A binder for this site on a bacterial DUF86 domain-containing protein faced a mixed chemical problem: the target's helices presented aromatic and aliphatic side chains alongside acidic, basic and amide groups. Covering nonpolar surface is generally favorable, but polar groups that lose their water need new partners. Nothing was measured in the laboratory; all structures and binding outcomes described here were predicted by a computational model.

Target sequence: MTEKGKKYLSDILMAIDLIENFIADTTDFDLYQKDLKTQSAVERQLVIIGEALNKLKQTESDLSIQNDKQIIGFRNRLVHAYDSIDNAIVWVIVKRHLLELKKEIRELSN

Starting minibinder, 63 residues: MKKKLTPEEKEDRKIAKSLYNSIRKKYGLGESEELYDFVLSFIQSPSFGAYEEFLEKLSHIIN

Predicted structure:
């Protein structure tokens, strides 16, 4: 794996860790829904994840990452969507769906 | 079959109710058990990719 590829893997893991830190005290969706500051911070990290993943794929063209197109596509929706993504969808992604990505990126970083 | 809900399953239903009501308000839809069940299945999906399929299928429901 190239040095740039290792950097992008590290960027993705760091962004996931930041999201986990940001929501550490956000114990349920009701709290998240009212916390616009945390929502903004989480969404910024999801944008970083999508961008880093896109660059990782460009650098490591043979690398297979599950749902990579959907992760990159979600970043595009966060950046460009006229209507914002519903915060319930974001909450589900960070609470339930990022774990699979984190595991996969860690395995590639071995 | 009725079964005891775990704390996670209770949270899932809370999130689903919020998203379901948000969708109904946005598109002017009435109550729909089918829509609620559809939203709940997305909430409970294990895959990051589920949101894309959810949004695509939702567009067909709201036509």
């Amino acid at each position: 794996m190239t040095e740039k590829g290792k950097k992008y893997l590290s960027d993705i893991l760091m962004a996931i860790d930041l999201i986990e830190n940001f929501i550490a005290d956000t114990t349920d969706f009701d709290l998240y829904q009212k916390d616009l500051k945390t929502q903004s911070a989480v969404e910024r990290q999801l944008v970083i994840i999508g961008e880093a993943l896109n660059k990782l794929k460009q650098t490591e063209s043979d690398l297979s990452i599950q749902n990579d197109k959907q992760i990159i596509g979600f970043r595009n929706r966060l950046v460009h969507a006229y209507d914002s993504i519903d915060n319930a969808i974001v909450w589900v992604i960070v609470k339930r769906h990022l774990l699979e990505l984190k595991k996969e990126i860690r395995e590639l970083s071995n | 079959m009725k079964k005891k809900l775990t704390p996670e399953e209770k949270e899932d239903r809370k999130i689903a109710k919020s998203l379901y009501n948000s969708i109904r308000k946005k598109y002017g839809l009435g109550e729909s058990e089918e829509l609620y069940d559809f939203v709940l299945s997305f909430i409970q999906s294990p895959s990051f990719g589920a949101y894309e399929e959810f949004l695509e299928k939702l567009s067909h429901i709201i036509n």

Every edit was made in the binder, and each variant was compared with the running best from which it came.

## Round 1: Ile43

Lysine in place of Ile43 was strongly disfavored by the calculation. The isoleucine, on helix 2, had rested against the target's Val92, and the variant could not be placed reliably. A charged side chain probably suited that nonpolar contact poorly.

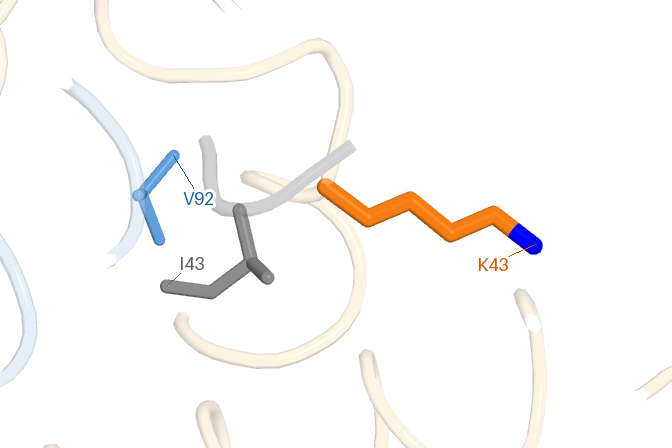
Lysine in place of Ile43 near target Val92, with the old side chain gray, the new one orange and the target blue. The close-ups each come from a single predicted structure, whose polar contacts are dashed; the discussion ignores those that don't recur across predictions.

## Round 2: Leu19 and Gly49

Lysine in place of Leu19, with leucine in place of Gly49, was disfavored. On helix 1, Leu19 had lain against target Asp86 and Ala88, while Gly49 on helix 3 only grazed target Asn67 and Gln70. No dependable binding arrangement emerged, and either lost packing or added bulk could have been responsible.

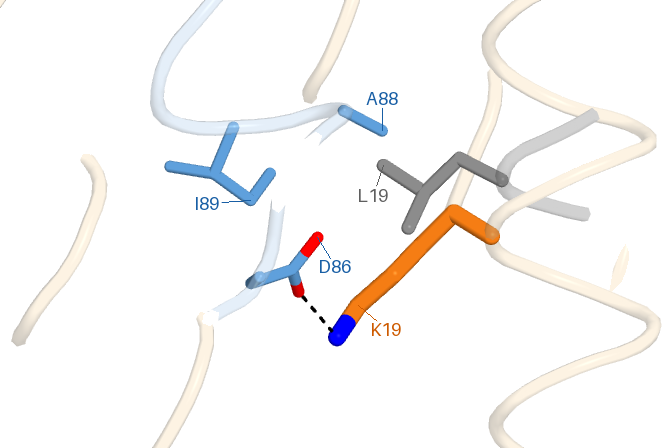
Lysine in place of Leu19, with target Asp86, Ala88 and Ile89.

## Round 3: Phe48

Asparagine in place of Phe48 was disfavored by the calculation. This helix 3 ring had nestled among target Ile71, Phe74, Ile93, His97 and Leu98. The variant's placement was uncertain, but a small polar amide would be expected to fill that largely nonpolar pocket badly.

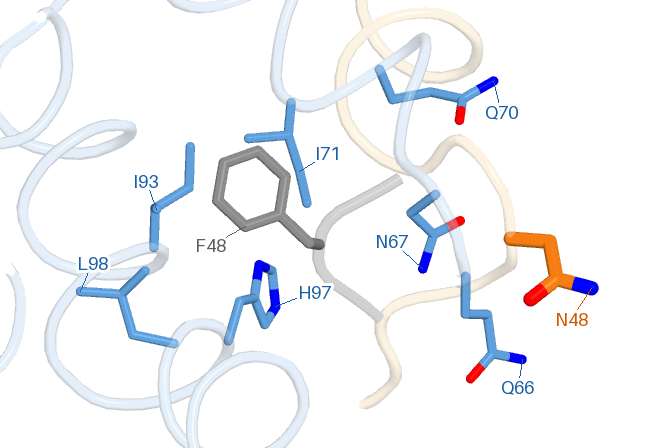
Asparagine in place of Phe48, overlaid on the earlier pose, with target Ile71, Ile93, His97 and Leu98.

## Round 4: Asp12 and Glu52

Glutamate in place of Asp12, together with glycine in place of Glu52, was favored, and both were carried forward. The longer acid on helix 1 kept the salt bridge to target Arg96, while glycine on helix 3 gave up most contact with target Gln70. The binder's Ile43 gained a backbone hydrogen bond to target Arg96. Its Tyr51 met target Ile89, giving up packing against target Gln70 and hydrogen bonds to the target backbone at Gln70 and Phe74. Neither edit could be credited alone.

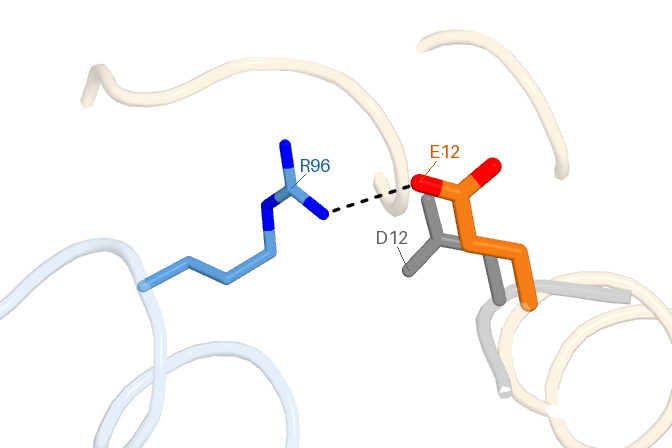
Glutamate in place of Asp12, with target Arg96.

## Round 5: Ser18 and Ile43

Methionine in place of Ser18 and valine in place of Ile43 were jointly disfavored. Position 18, on helix 1, still touched target Phe29, and valine preserved the contacts with target Val92 and Arg96. The binder's Leu19 lost contact with target Asp86, but which edit caused this was unclear.

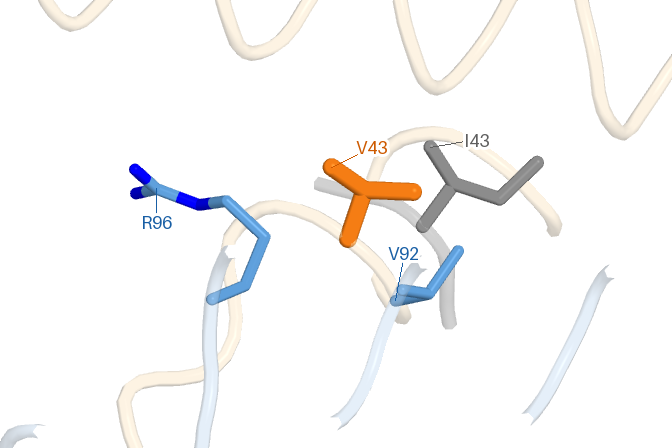
Valine in place of Ile43, with target Val92 and Arg96.

## Round 6: Phe48

Glutamate in place of Phe48 was heavily disfavored. The ring had contacted target Asn67, Gln70, Ile71, Phe74, Ile93 and His97, and without it the model found no convincing complex. Burying a carboxylate there would probably add a desolvation cost to the lost packing.

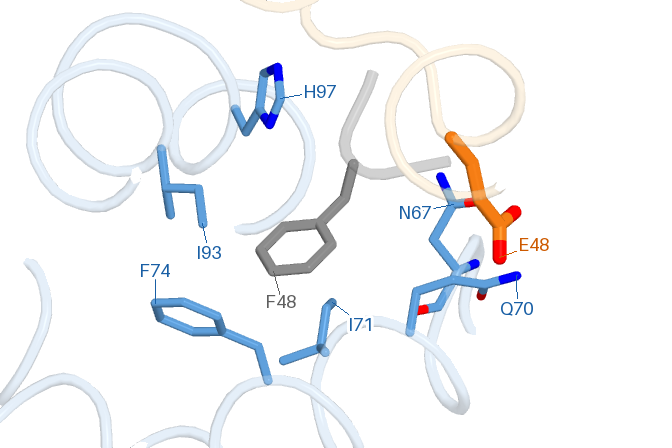
Glutamate in place of Phe48, overlaid on the earlier pose, with target Ile71, Phe74, Ile93 and His97.

## Round 7: Tyr51

Leucine in place of Tyr51, on helix 3, was disfavored by the calculation. Leucine stayed against target Phe74 but exchanged target Ile89 for Ile93. Although the binder's Phe48 and Phe54 gained packing, its Leu19 parted from target Asp86 and Ile89, and its Ser22 lost a hydrogen bond to that aspartate. The larger ring may have helped to seat helix 1 indirectly.

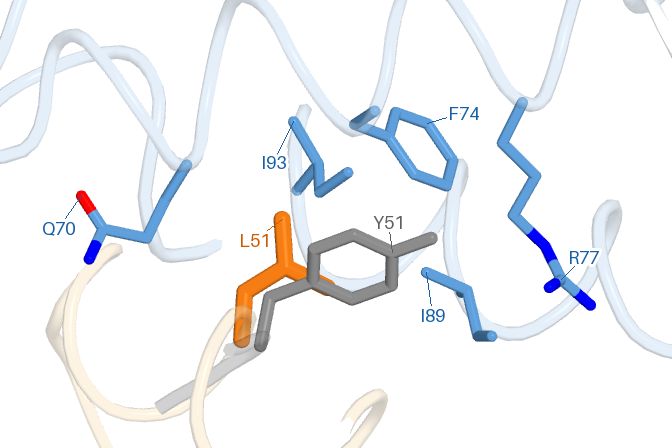
Leucine in place of Tyr51, with target Phe74, Ile89 and Ile93.

## Round 8: Phe48

With valine in place of Phe48, the design was strongly disfavored. Valine still reached target Asn67, Ile71 and His97, adding a backbone hydrogen bond to the histidine, but missed Gln70, Phe74 and Ile93. The binder's Phe42 also lost target His97. Nonpolar character was apparently insufficient without the ring's reach.

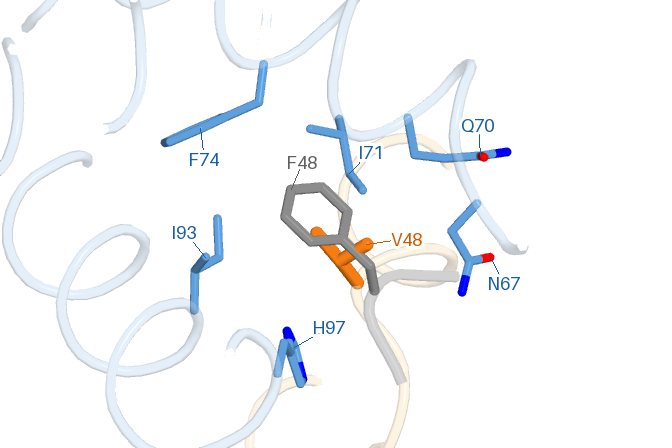
Valine in place of Phe48, with target Asn67, Ile71, Phe74, Ile93 and His97.

## Round 9: Ile43

Tyrosine in place of Ile43 was disfavored by a wide margin. It retained the contact with target Val92 and the backbone hydrogen bond to target Arg96, and also leaned on that arginine. These contacts did not explain the penalty, though the ring may have been too bulky.

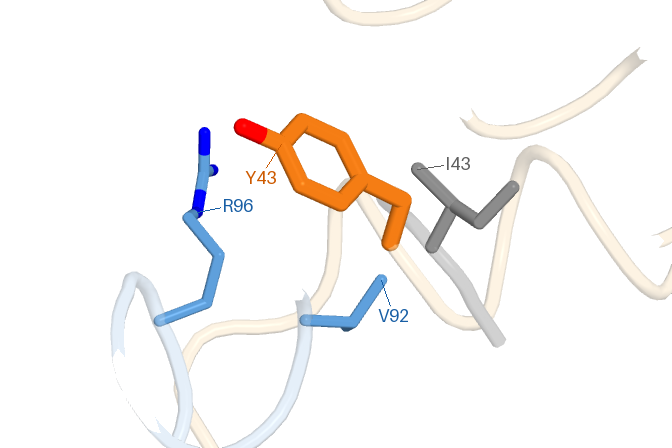
Tyrosine in place of Ile43, with target Val92 and Arg96.

## Round 10: Glu11

Isoleucine in place of Glu11 was strongly disfavored. Despite lying near the like charge of target Asp28, this helix 1 glutamate had hydrogen-bonded to target Trp91 and the backbone of target Phe29. An isoleucine side chain cannot form such bonds, which may be why the variant had no well-defined placement.

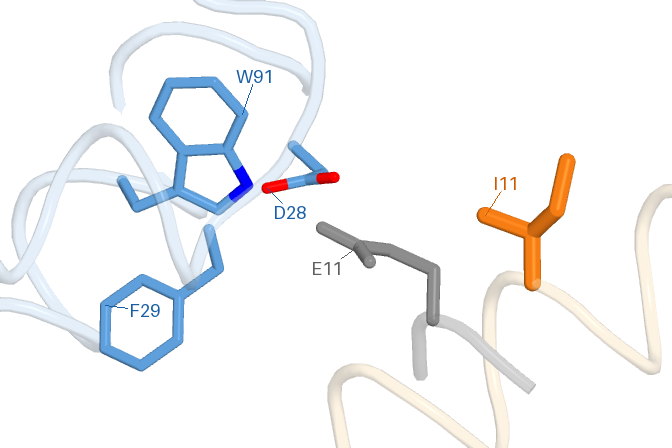
Isoleucine in place of Glu11, with target Asp28, Phe29 and Trp91.

## Round 11: Pro46

Lysine in place of Pro46 was favored by the calculation, and the edit joined the running best. In the loop between helices 2 and 3, either residue only brushed target Arg96, His97 and Glu100. The gains lay elsewhere: binder Ser45 added a hydrogen bond to target His97, binder Ile15 met target Ala88, and binder Lys26 formed a salt bridge with target Asp83. Releasing proline's backbone constraint may have let the binder settle differently.

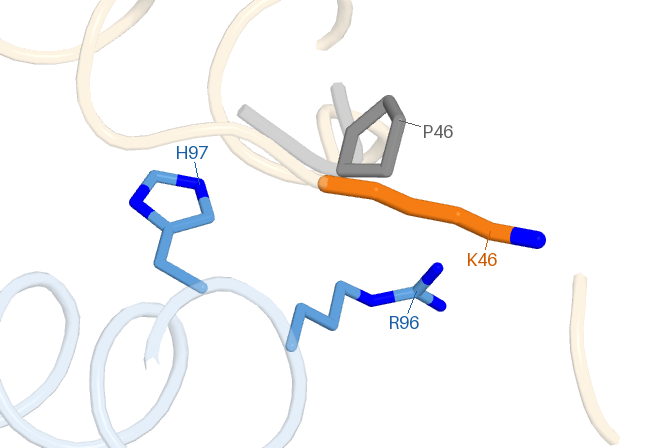
Lysine in place of Pro46, with target Arg96 and His97.

## Round 12: Ile15 and Phe48

Threonine in place of Ile15, combined with valine in place of Phe48, was heavily disfavored. Ile15, on helix 1, had covered target Phe29, Ala88 and Trp91, and the new complex was too uncertain to interpret. Since valine alone had been costly in round 8, threonine's share remained unknown.

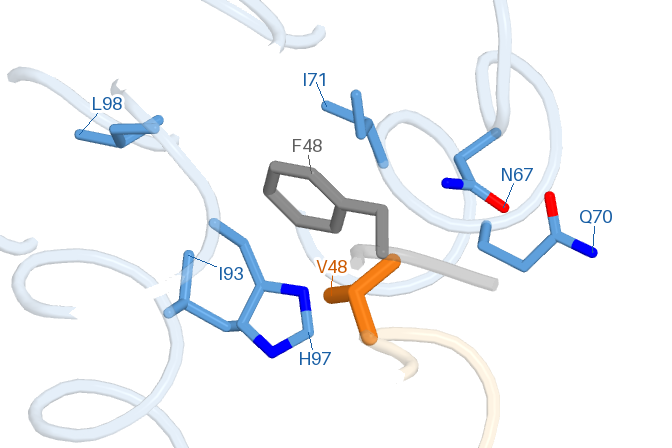
Valine in place of Phe48, with target Asn67, Ile71, Ile93 and His97.

## Round 13: Ser18 and Phe48

Pairing methionine in place of Ser18 with valine in place of Phe48 was also strongly disfavored. The serine had touched target Phe29 and hydrogen-bonded to target Gln33. No reliable pose emerged, but losing that hydroxyl may have compounded the effect of an underfilled pocket.

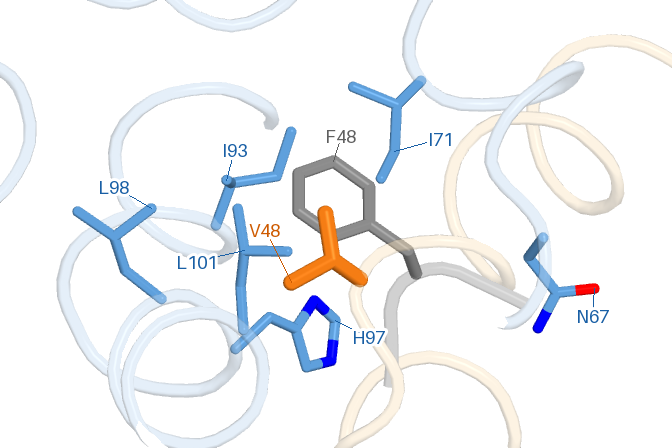
Valine in place of Phe48, with target Ile71, Ile93, His97 and Leu98.

## Round 14: Tyr51

Leucine in place of Tyr51, now alongside binder Lys46, was strongly disfavored. Leucine kept target Phe74 and Ile93 but lost Ile89 and a hydrogen bond to Arg77. Binder helix 1 also shed contacts with target Asp86 and Ala88. The tyrosine had lacked the arginine bond in round 7, which might explain the larger penalty here.

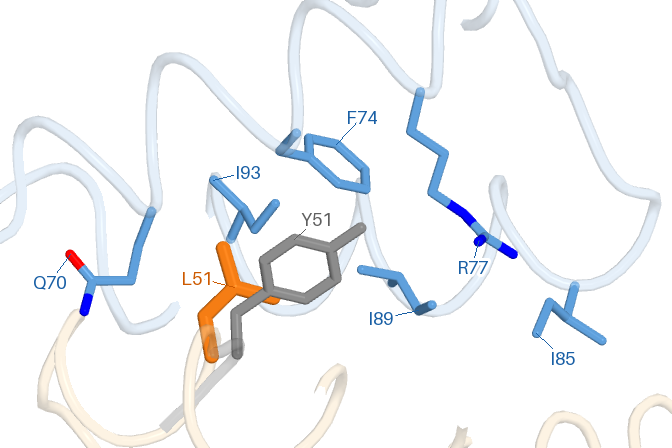
Leucine in place of Tyr51, with target Phe74, Arg77, Ile89 and Ile93.

## Round 15: Tyr36 and Phe38

Phenylalanine in place of Tyr36, with leucine in place of Phe38, was disfavored by a large margin. Neither helix 2 position touched the target consistently, before or after. The binder's Tyr51 and Phe54 gained packing, but its Ile15 left target Ala88 and its Ser45 lost a hydrogen bond to target His97. The effect was presumably indirect, perhaps through the binder's own fold.

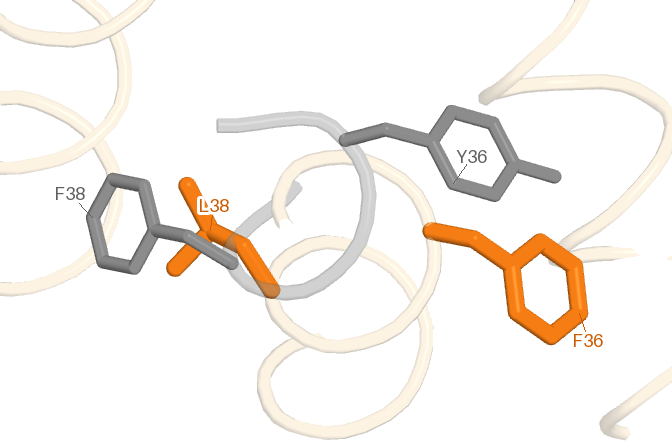
Phenylalanine in place of Tyr36 and leucine in place of Phe38, with no target residue near enough to draw.

## Round 16: Phe38 and Ile43

Leucine in place of Phe38 and valine in place of Ile43 were favored together, and both were kept. Position 38 still made no lasting target contact, and valine maintained the packing against target Val92 and the backbone hydrogen bond to target Arg96. Binder Ile15 lost target Ala88, and binder Lys26 lost its salt bridge, so the contacts did not explain the gain. Each edit had earlier belonged to a disfavored pair, suggesting that a pair's outcome need not apply to its members.

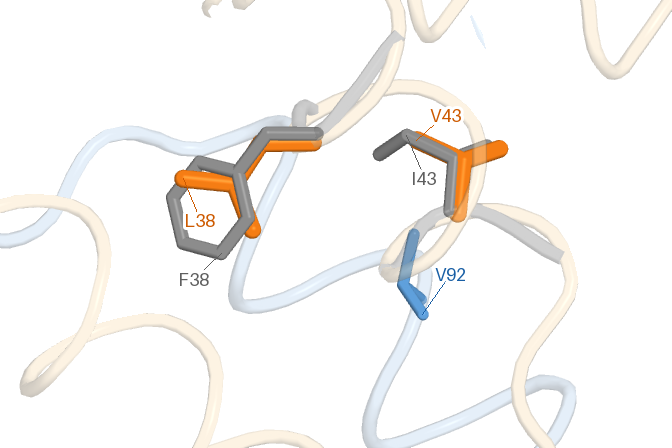
Valine in place of Ile43 and leucine in place of Phe38, with target Val92.

## Round 17: Phe42 and Gly52

Isoleucine in place of Phe42, with lysine in place of Gly52, was strongly disfavored by the calculation. The helix 2 ring had lain across target Ile89, Val92 and His97, which isoleucine scarcely reached, and lysine found no stable partner. The binder shifted: its Leu19 and Ser22 met target Phe29, its Glu11 lost the hydrogen bond to that residue's backbone, and its Lys14 lost a salt bridge to target Asp30. Lost aromatic packing was a plausible cause, though not an isolated one.

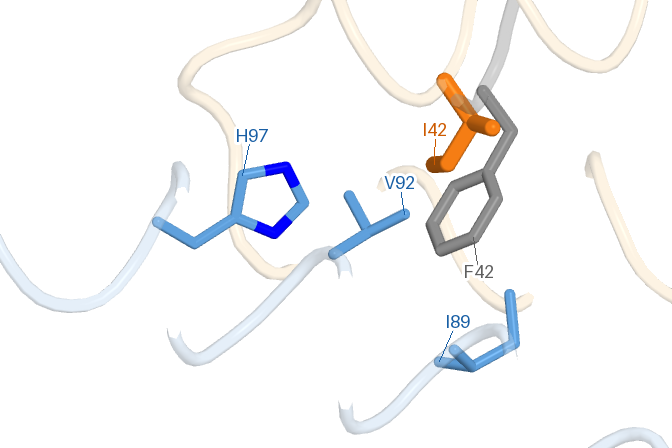
Isoleucine in place of Phe42, with target Ile89, Val92 and His97.

## Round 18: Ile15 and Tyr51

Tyrosine in place of Ile15, with leucine in place of Tyr51, was heavily disfavored. The new tyrosine kept target Trp91 but left Phe29 for Lys95 and Arg96, and leucine again missed target Ile89. Binder Glu11 and Lys14 lost their polar links to target Phe29 and Asp30, while gains at binder Phe42 and Phe54 apparently failed to compensate. Leucine had already been costly alone, so tyrosine's role stayed uncertain.

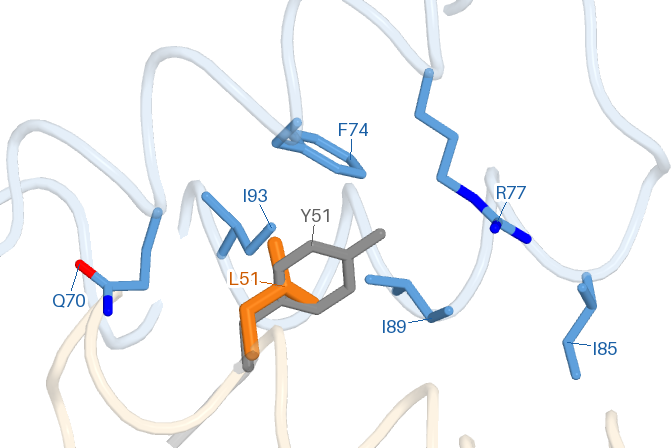
Leucine in place of Tyr51, with target Phe74, Arg77, Ile89 and Ile93.

## The final design and the target's preferences

The overall best came from round 16 and was strongly favored over the start, with a confidently predicted interface. It carried glutamate in place of Asp12, leucine in place of Phe38, valine in place of Ile43, lysine in place of Pro46 and glycine in place of Glu52.

Final sequence: MKKKLTPEEKEERKIAKSLYNSIRKKYGLGESEELYDLVLSFVQSKSFGAYGEFLEKLSHIIN

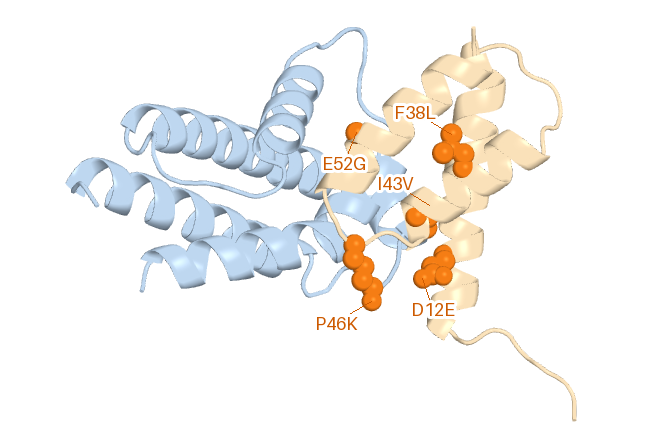
The final complex, with the target pale blue, the binder pale orange and side chains that differ from the start as orange spheres.

The predictions favored an aromatic center on the binder: phenylalanine at 48, filling the pocket around target Ile71, Phe74, Ile93 and His97, and tyrosine at 51, spanning target Phe74 and Ile89. Paired edits gave less direct support to phenylalanine at 42, isoleucine at 15 and leucine at 19. Against target Val92, position 43 was best served by a compact branched side chain, valine or isoleucine.

Around that center, the favored design had polar partners: glutamate at 11 for the backbone of target Phe29, acids at 8 and 12 for target Arg96, and a loop hydrogen-bonded to target His97, with lysine preferred over proline at 46. The predictions argued for avoiding smaller or polar residues at 48, leucine at 51, lysine or a bulky ring at 43, and a nonpolar side chain at 11.